Egg-white cystatin, a cysteine protease inhibitor, posed a problem of mixed chemistry. The site in question combined aromatic and aliphatic side chains with charged arginines and accessible backbone groups, so a binder had to cover a greasy surface while finding partners for the polar atoms among it. The binder here was a nanobody of 119 residues.

Target sequence: EEGEGKLPGFPRPMNPNDPGVRRAARFGVYRYNNSSNDIFLFKESRITKAMVQVVRGLKYMLNVEIGRTVCDKRGHSNLDSCDFQKKKKLCYFEVWTIPWLQRVQVLLALCH

Starting nanobody: QVQLVESGGGLVQAGGSLRLSCTASGRTDSIEALAWFRQAPGKEREFLATVIWISGATYYMDSVKGRFTISRDKGKNTVYLQMDSLKPEDTAVYYCTAFVDLVTGKKYWGQGTQVTVSS

Predicted starting complex, target first:
Amino acid sequence: EEGEGKLPGFPRPMNPNDPGVRRAARFGVYRYNNSSNDIFLFKESRITKAMVQVVRGLKYMLNVEIGRTVCDKRGHSNLDSCDFQKKKKLCYFEVWTIPWLQRVQVLLALCH
Amino acid sequence: QVQLVESGGGLVQAGGSLRLSCTASGRTDSIEALAWFRQAPGKEREFLATVIWISGATYYMDSVKGRFTISRDKGKNTVYLQMDSLKPEDTAVYYCTAFVDLVTGKKYWGQGTQVTVSS
């Protein structure tokens, strides 16, 4: 896929395995955990679709499966080391980053 | 680790033009975007423009849009800043920046090149 010559600001597909996509998905997960009533932390288990749009910064639009982990919210565990339980949820995240301001904002987190 | 070397700075009269260059070396495969910042005396460092490395998409701050153009040469790992219609207010040290994480903003800086615009 040739990137040069395409119009800026148009959403483009991105490899779900791209490290930036995974990092953006993790911010969506943080937002979900912060608002969830579950006593266990959730973690991204699978990113099924990723779109990225260059605006003032980058806007990531992600379809993410998240899974409940064995880590308690109040335990301050490293989420990367938390093993999965069985419960999963399907989420759509919109994450807006402005790298030159080192700002990350979750615009939308819809999970069911 | 990414190293960045800027060149092309100097003294120019108002209304003139300069072209800055920045060549990246080291772990250049980690670069997600290249950018230009500047810092005028007594002011904070200011973002100007970026080019996203994979797609070639560009973004400009309003203060320089229409006067400055960012471009790249992928074969040379080089980014350019063409600066036209220069004003004394553009006097600053110009820094090249390589973003290696566009989500968190992790980046490497060049040493900077001085641009002085005389009236």

Every structure and binding outcome described here came from computation, and none from experiment. Residues are numbered sequentially along each chain, without an antibody numbering scheme.

In the starting model, the nanobody's Phe37, Phe47, Tyr59 and Phe99 gathered around target Trp100, while its Glu32 and Asp101 formed salt bridges with target Arg23. Each variant was built on, and compared with, the best design so far, called the baseline.

## Variant 1: Leu102 to Tyr

Leu102, in CDR3, rested against target Leu58 and Pro99 and made a backbone hydrogen bond to target Thr97. Its mutation to Tyr was expected to reduce affinity.

Tyrosine kept those contacts, but its neighbours adjusted. Binder Val103 traded packing against target Thr97 for a backbone hydrogen bond, and binder Thr104 met target Phe27. The larger, more polar ring may have fitted less comfortably than leucine.

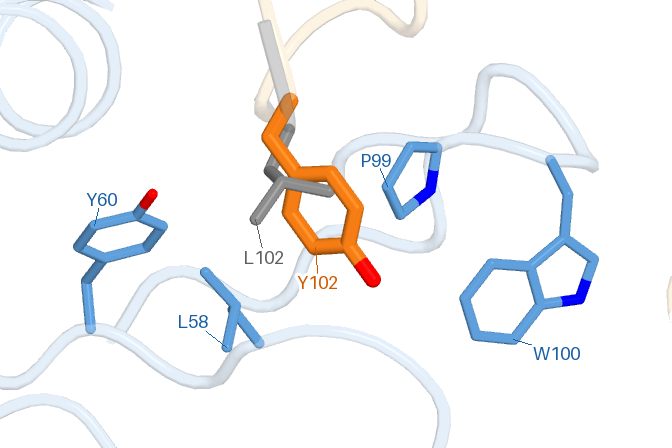
Leu102 to Tyr is shown beside target Leu58, Tyr60, Pro99 and Trp100, with the old side chain gray, the new one orange and the target's residues blue. These views use one predicted model apiece and draw its polar contacts as dashes; a bond that most other predictions lack is treated as absent in the text.

## Variant 2: Leu102 to Phe, Thr104 to Lys

This variant changed the same leucine to Phe, and CDR3 Thr104, which grazed target Gln102, to Lys. It was predicted to bind much more weakly.

No reliable binding arrangement emerged. A rigid ring at position 102 or an added positive charge near an arginine-bearing surface could have been responsible.

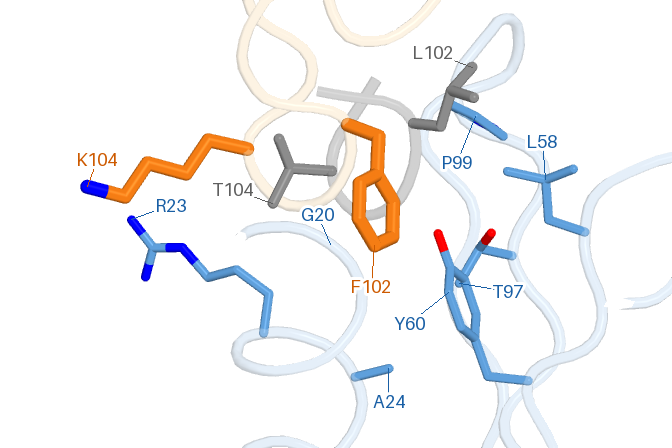
Leu102 to Phe and Thr104 to Lys are shown with target Arg23, Leu58, Tyr60, Thr97 and Pro99.

## Variant 3: Lys107 to Arg

Lys107, further along CDR3, made only glancing contact with target Gln102. The predicted effect of mutating it to Arg was positive, and this variant became the baseline.

Arginine lay against target Gln102 and hydrogen-bonded to the backbone of target Pro99. Since the charge was unchanged, its flat guanidinium group may have suited this spot better than lysine's amine, though that did not establish that the new contacts were needed.

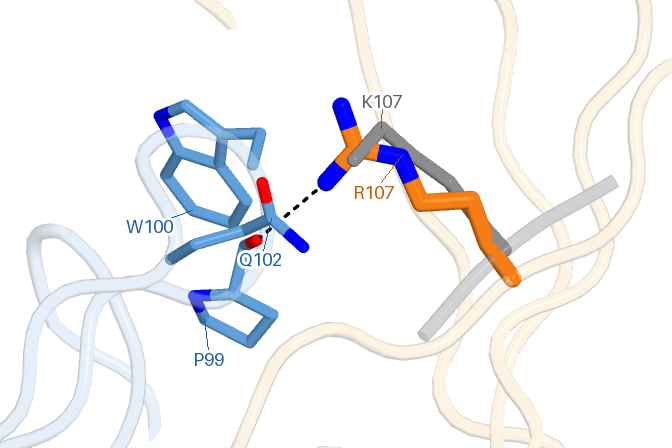
Lys107 to Arg is shown with target Pro99, Trp100 and Gln102.

## Variant 4: Asp101 to Asn, Leu102 to Ala

In CDR3, Asp101, a salt-bridge partner of target Arg23, became Asn, while Leu102, against target Leu58 and Pro99, became Ala. The variant was far inferior by the score.

The nanobody could not be placed with confidence. Neutralizing the acid and shortening the leucine plausibly removed both electrostatic attraction and hydrophobic contact, in unknown proportions.

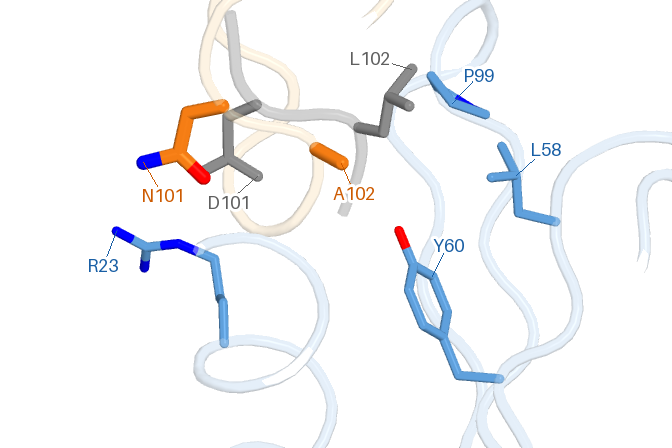
Asp101 to Asn and Leu102 to Ala are overlaid on the earlier design's pose, near target Arg23, Leu58, Tyr60 and Pro99.

## Variant 5: Leu102 to Phe, Thr104 to Ser

Leu102 to Phe, facing target Leu58 and Pro99, was now paired with Thr104 to Ser, near target Gln102. Together they were expected to reduce affinity sharply.

The nanobody shifted, with Phe102 touching target Gly57, Leu58, Pro99 and Trp100, and Ser104 brushing target Arg23. Binder Thr50 and Ile52 gained contacts, while binder Arg107 lost its packing against target Gln102. Two poor results with different partners cast suspicion on the phenylalanine, although it was never tested alone.

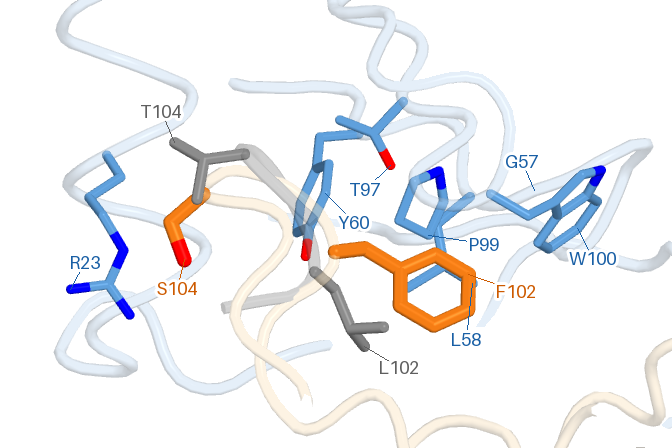
Leu102 to Phe and Thr104 to Ser are shown with target Arg23, Gly57, Leu58, Pro99 and Trp100.

## Variant 6: Phe99 to Asn, Thr104 to Asp

CDR3 Phe99, which lay against target Pro99 and Trp100, was mutated to Asn, and the lightly engaged Thr104 to Asp. The predicted effect was strongly negative.

The modelled complex was too uncertain to interpret. Proline and tryptophan both pack well with aromatic rings, so a small amide was probably a poor substitute, but the new acid may also have contributed.

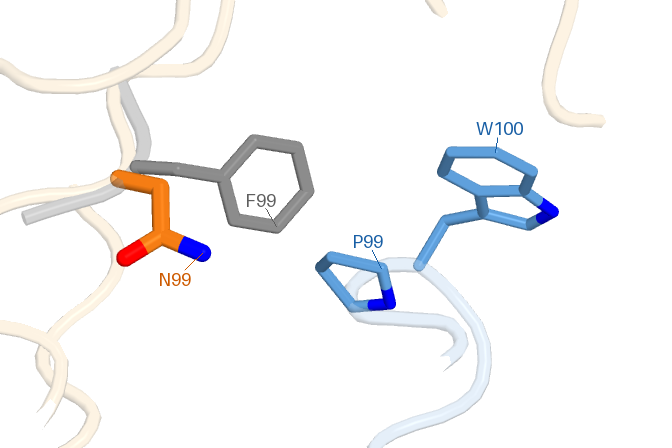
Phe99 to Asn is superimposed on the earlier design's pose, beside target Pro99 and Trp100.

## Variant 7: Ala33 to Gly, Gly56 to Asp

Ala33 to Gly in CDR1 and Gly56 to Asp in CDR2 altered two residues with no consistent target contact. The variant was predicted to bind more tightly, and both mutations joined Arg107 in the baseline.

Gly33 remained unengaged, and Asp56 only skimmed target Lys6. Elsewhere, binder Thr50 came against target Trp100, and binder Gly105 gained a backbone hydrogen bond to target Gln102. Charge attraction or a subtle settling of the loops might explain the gain, but neither mutation could be credited alone.

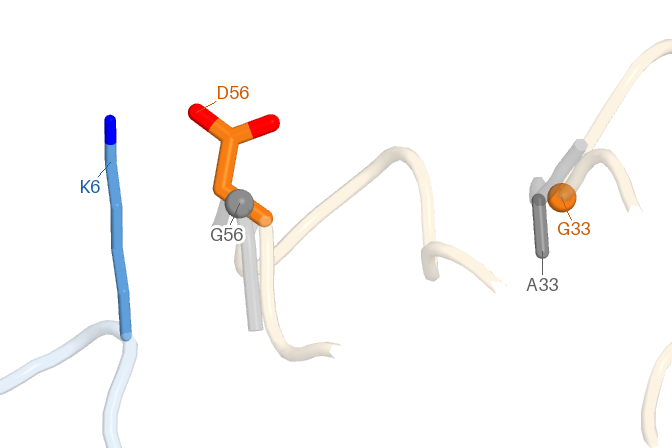
Gly56 to Asp and Ala33 to Gly are shown with target Lys6.

## Variant 8: Leu102 to Val, Gly105 to Leu

Leu102, against target Leu58 and Pro99, became Val, and CDR3 Gly105, hydrogen-bonded to target Gln102, became Leu. By the score, this pair was far inferior to the baseline.

Val102 added contact with target Tyr60, and Leu105 leaned on target Gln102 and Arg103. However, binder Val103 lost its contact with target Gly20 and its backbone hydrogen bond to target Thr97, and binder Phe37 parted from target Trp100. The new packing seemed to come at the expense of the existing fit.

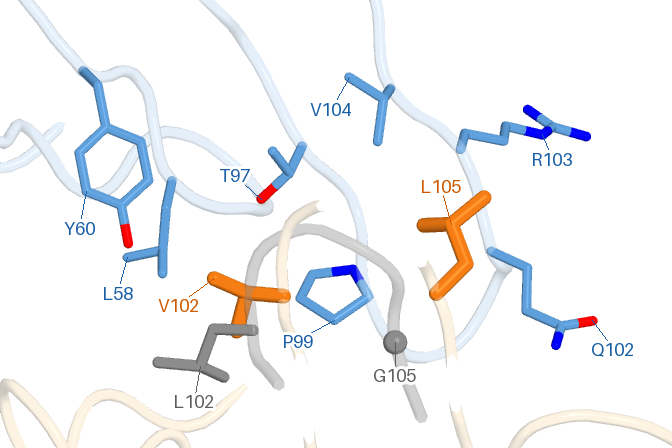
Leu102 to Val and Gly105 to Leu are shown with target Leu58, Tyr60, Thr97, Pro99, Gln102 and Arg103.

## Variant 9: Asp56 to Glu, Phe99 to Val

Asp56, just within reach of target Lys6, was lengthened to Glu, and Phe99, on target Pro99 and Trp100, was shortened to Val. Much weaker binding was predicted.

There was no dependable model of the contacts. Loss of the aromatic ring seemed the likelier cause, although this pair could not settle the matter.

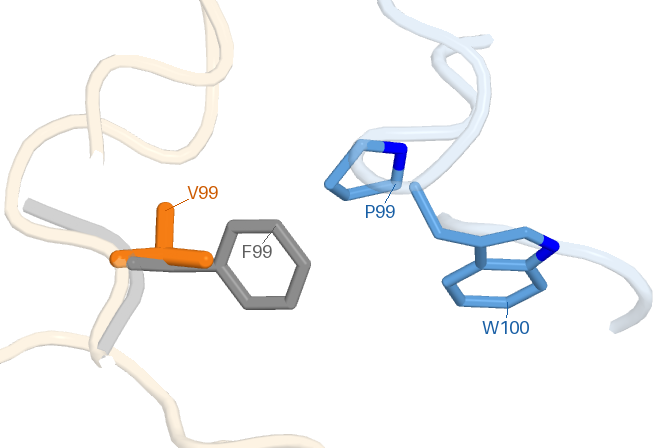
Phe99 to Val is overlaid on the earlier design's pose, with target Pro99 and Trp100.

## Variant 10: Gly105 to Leu

Gly105, whose backbone bonded to target Gln102, was mutated to Leu on its own. This was expected to reduce affinity greatly.

Leucine kept that bond and touched target Pro99, Gln102, Arg103 and Val104, while binder Ile54 gained a backbone hydrogen bond to target Arg12. Yet binder Val103 again lost its bond to target Thr97. A bulky side chain here may have levered the loop out of position, outweighing the added contacts.

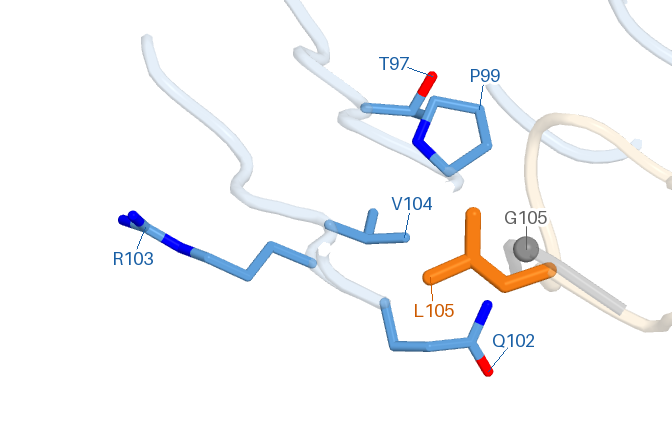
Gly105 to Leu is shown with target Thr97, Pro99, Gln102, Arg103 and Val104.

## Variant 11: Phe99 to Leu

Phe99 to Leu placed an aliphatic side chain where the ring had met target Pro99 and Trp100. The predicted effect was heavily negative.

No trustworthy complex was obtained. This single mutation suggested that hydrophobicity alone was insufficient and that the broad, flat ring mattered, in keeping with the variants carrying Asn and Val here.

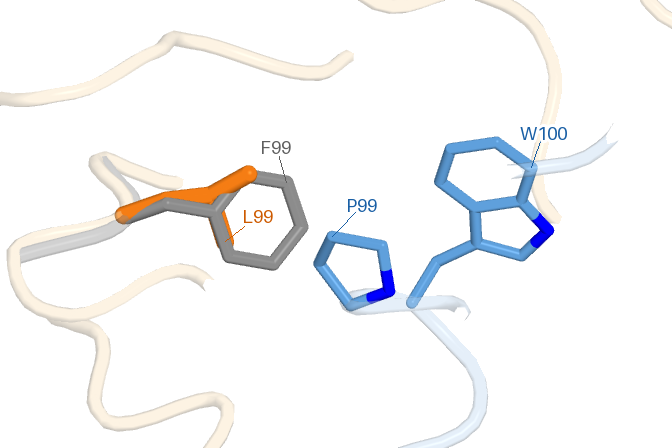
Phe99 to Leu is laid over the earlier design's pose, next to target Pro99 and Trp100.

## Variant 12: Arg107 to Ser

Arg107, which touched target Gln102 and bonded to the backbone of target Pro99, was mutated to Ser. Predicted affinity was essentially unchanged, and the baseline kept Arg.

Serine made no lasting target contact, so arginine's interactions appeared dispensable in this background. The earlier gain may have owed something to removing lysine, but the contacts did not resolve this.

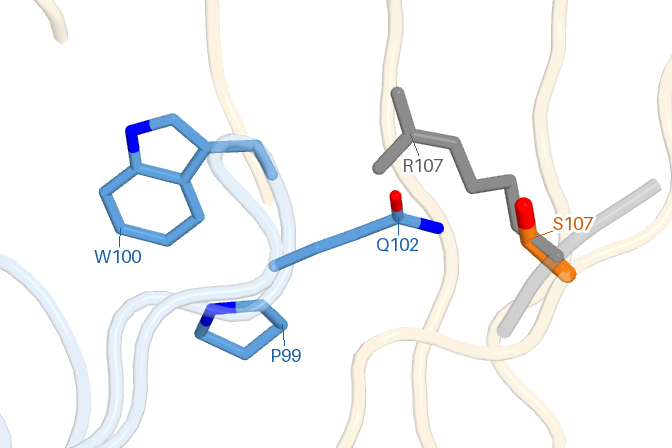
Arg107 to Ser is shown with target Pro99, Trp100 and Gln102.

## Variant 13: Ile52 to Thr, Arg107 to Lys

CDR2 Ile52, which sat against target Leu58, became Thr, and Arg107, beside target Pro99 and Gln102, reverted to Lys. The variant was predicted to bind far more weakly.

Its placement on the target was uncertain. Threonine offered less hydrophobic surface to target Leu58, and lysine had already compared poorly with arginine, so both mutations may have contributed.

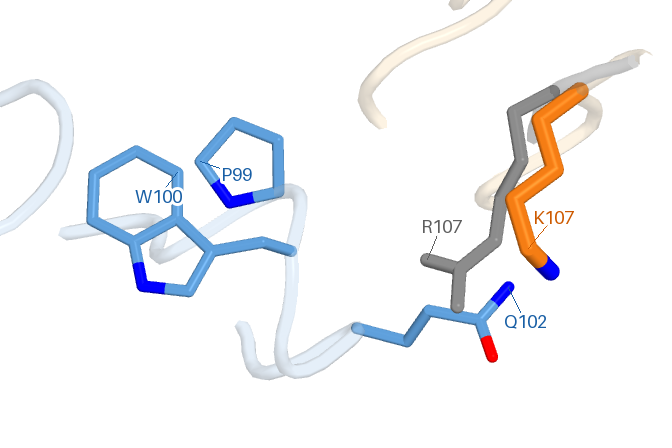
Arg107 to Lys is superimposed on the earlier design's pose, with target Pro99, Trp100 and Gln102.

## Variant 14: Glu32 to Ala, Gly105 to Tyr

CDR1 Glu32, salt-bridged to target Arg23, was mutated to Ala, and Gly105, bonded to target Gln102, to Tyr. A large reduction in affinity was expected.

No convincing binding mode was found. Bulk at position 105 had already proved costly, so the value of the salt bridge could not be read from this result.

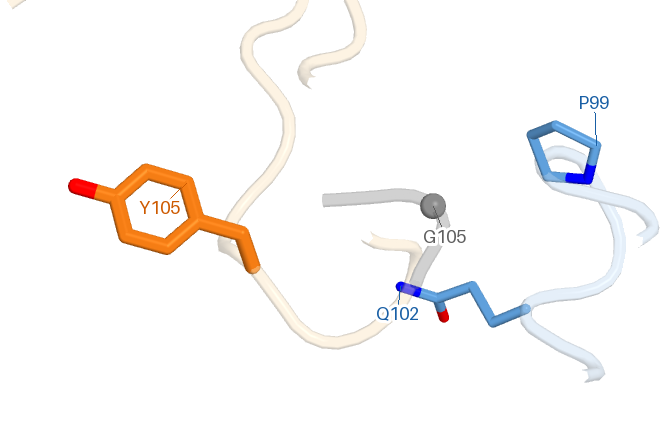
Gly105 to Tyr is overlaid on the earlier design's pose, near target Pro99 and Gln102.

## Variant 15: Val103 to Ala

CDR3 Val103 nestled among target Gly20, Arg23, Ala24 and Phe27 on a helix and target Tyr60 on a strand, with its backbone bonded to target Thr97. Mutating it to Ala gave a variant far inferior by the score.

The complex could no longer be modelled reliably. Removing two methyl groups probably left the hollow between helix and sheet underfilled.

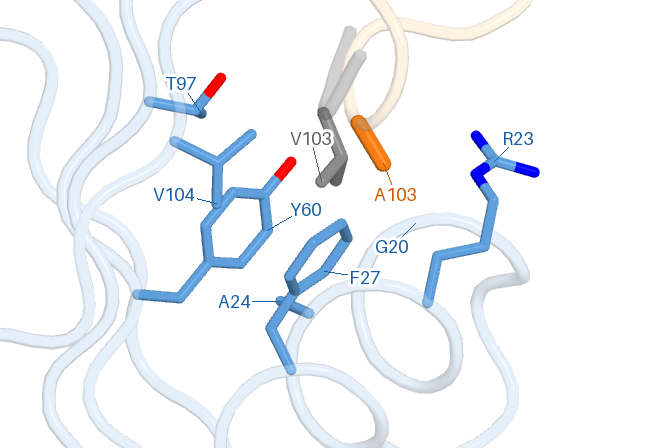
Val103 to Ala is laid over the earlier design's pose, among target Gly20, Arg23, Ala24, Phe27, Tyr60 and Thr97.

## Variant 16: Thr58 to Asn

CDR2 Thr58, in faint contact with target Lys6 and Val54, was mutated to Asn. The predicted effect was neutral, and the baseline stood.

Asparagine hydrogen-bonded to the backbone of target Glu4, and its own backbone paired with that of target Lys6. Bonds to a probably mobile chain end may have done little more than replace bonds to water.

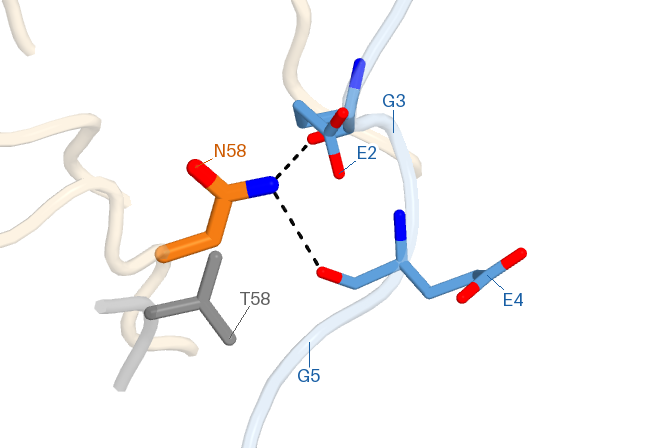
Thr58 to Asn is shown with target Glu2, Gly3, Glu4 and Gly5.

## Variant 17: Gly105 to Ile

Gly105, the backbone partner of target Gln102, was mutated to the beta-branched Ile. The nanobody was predicted to bind much more weakly.

Isoleucine pressed against target Gln102 without retaining the hydrogen bond, and binder Val103 lost its bond to target Thr97. As with leucine, the loop apparently could not accommodate a large side chain and stay seated.

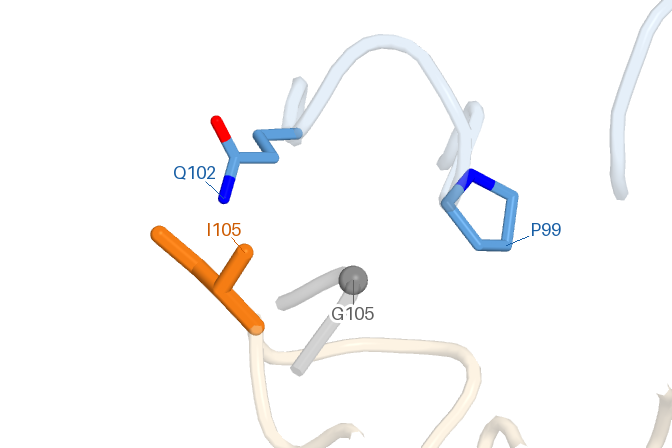
Gly105 to Ile is shown with target Pro99 and Gln102.

## The resulting design

The best design was variant 7, carrying Ala33 to Gly, Gly56 to Asp and Lys107 to Arg. It was far superior to the starting nanobody by the score, and its interface was predicted with moderate confidence.

Final nanobody: QVQLVESGGGLVQAGGSLRLSCTASGRTDSIEGLAWFRQAPGKEREFLATVIWISDATYYMDSVKGRFTISRDKGKNTVYLQMDSLKPEDTAVYYCTAFVDLVTGKRYWGQGTQVTVSS

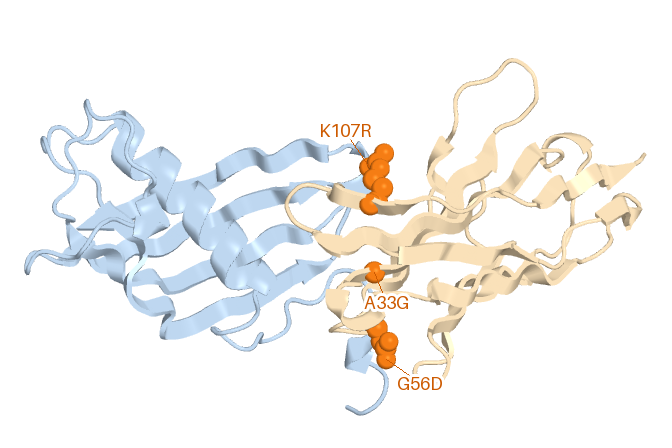
The final complex is shown with the target pale blue, the binder pale orange and the side chains that differ from the start as orange spheres.

## What the target asked of a binder

The predictions favored a closely fitted hydrophobic CDR3: an aromatic ring at binder position 99 against target Pro99 and Trp100, leucine at 102 against target Leu58, valine at 103 between the target's helix and sheet, and glycine at 105. Backbone hydrogen bonds to target Thr97 and Gln102 accompanied that fit.

Around this core, the favored design kept binder Phe37, Phe47 and Tyr59 on target Trp100, binder Ile52 on target Leu58, and binder Glu32 and Asp101 paired with target Arg23, although none was tested singly. The predicted gains came from the margins, through Arg in place of Lys at binder position 107, where Ser later served about as well, and through binder Gly33 and Asp56 together.

The predictions argued against shrinking binder Phe99 or Val103, putting an aromatic ring at 102, or adding bulk at 105, even when the larger side chain touched more of the target.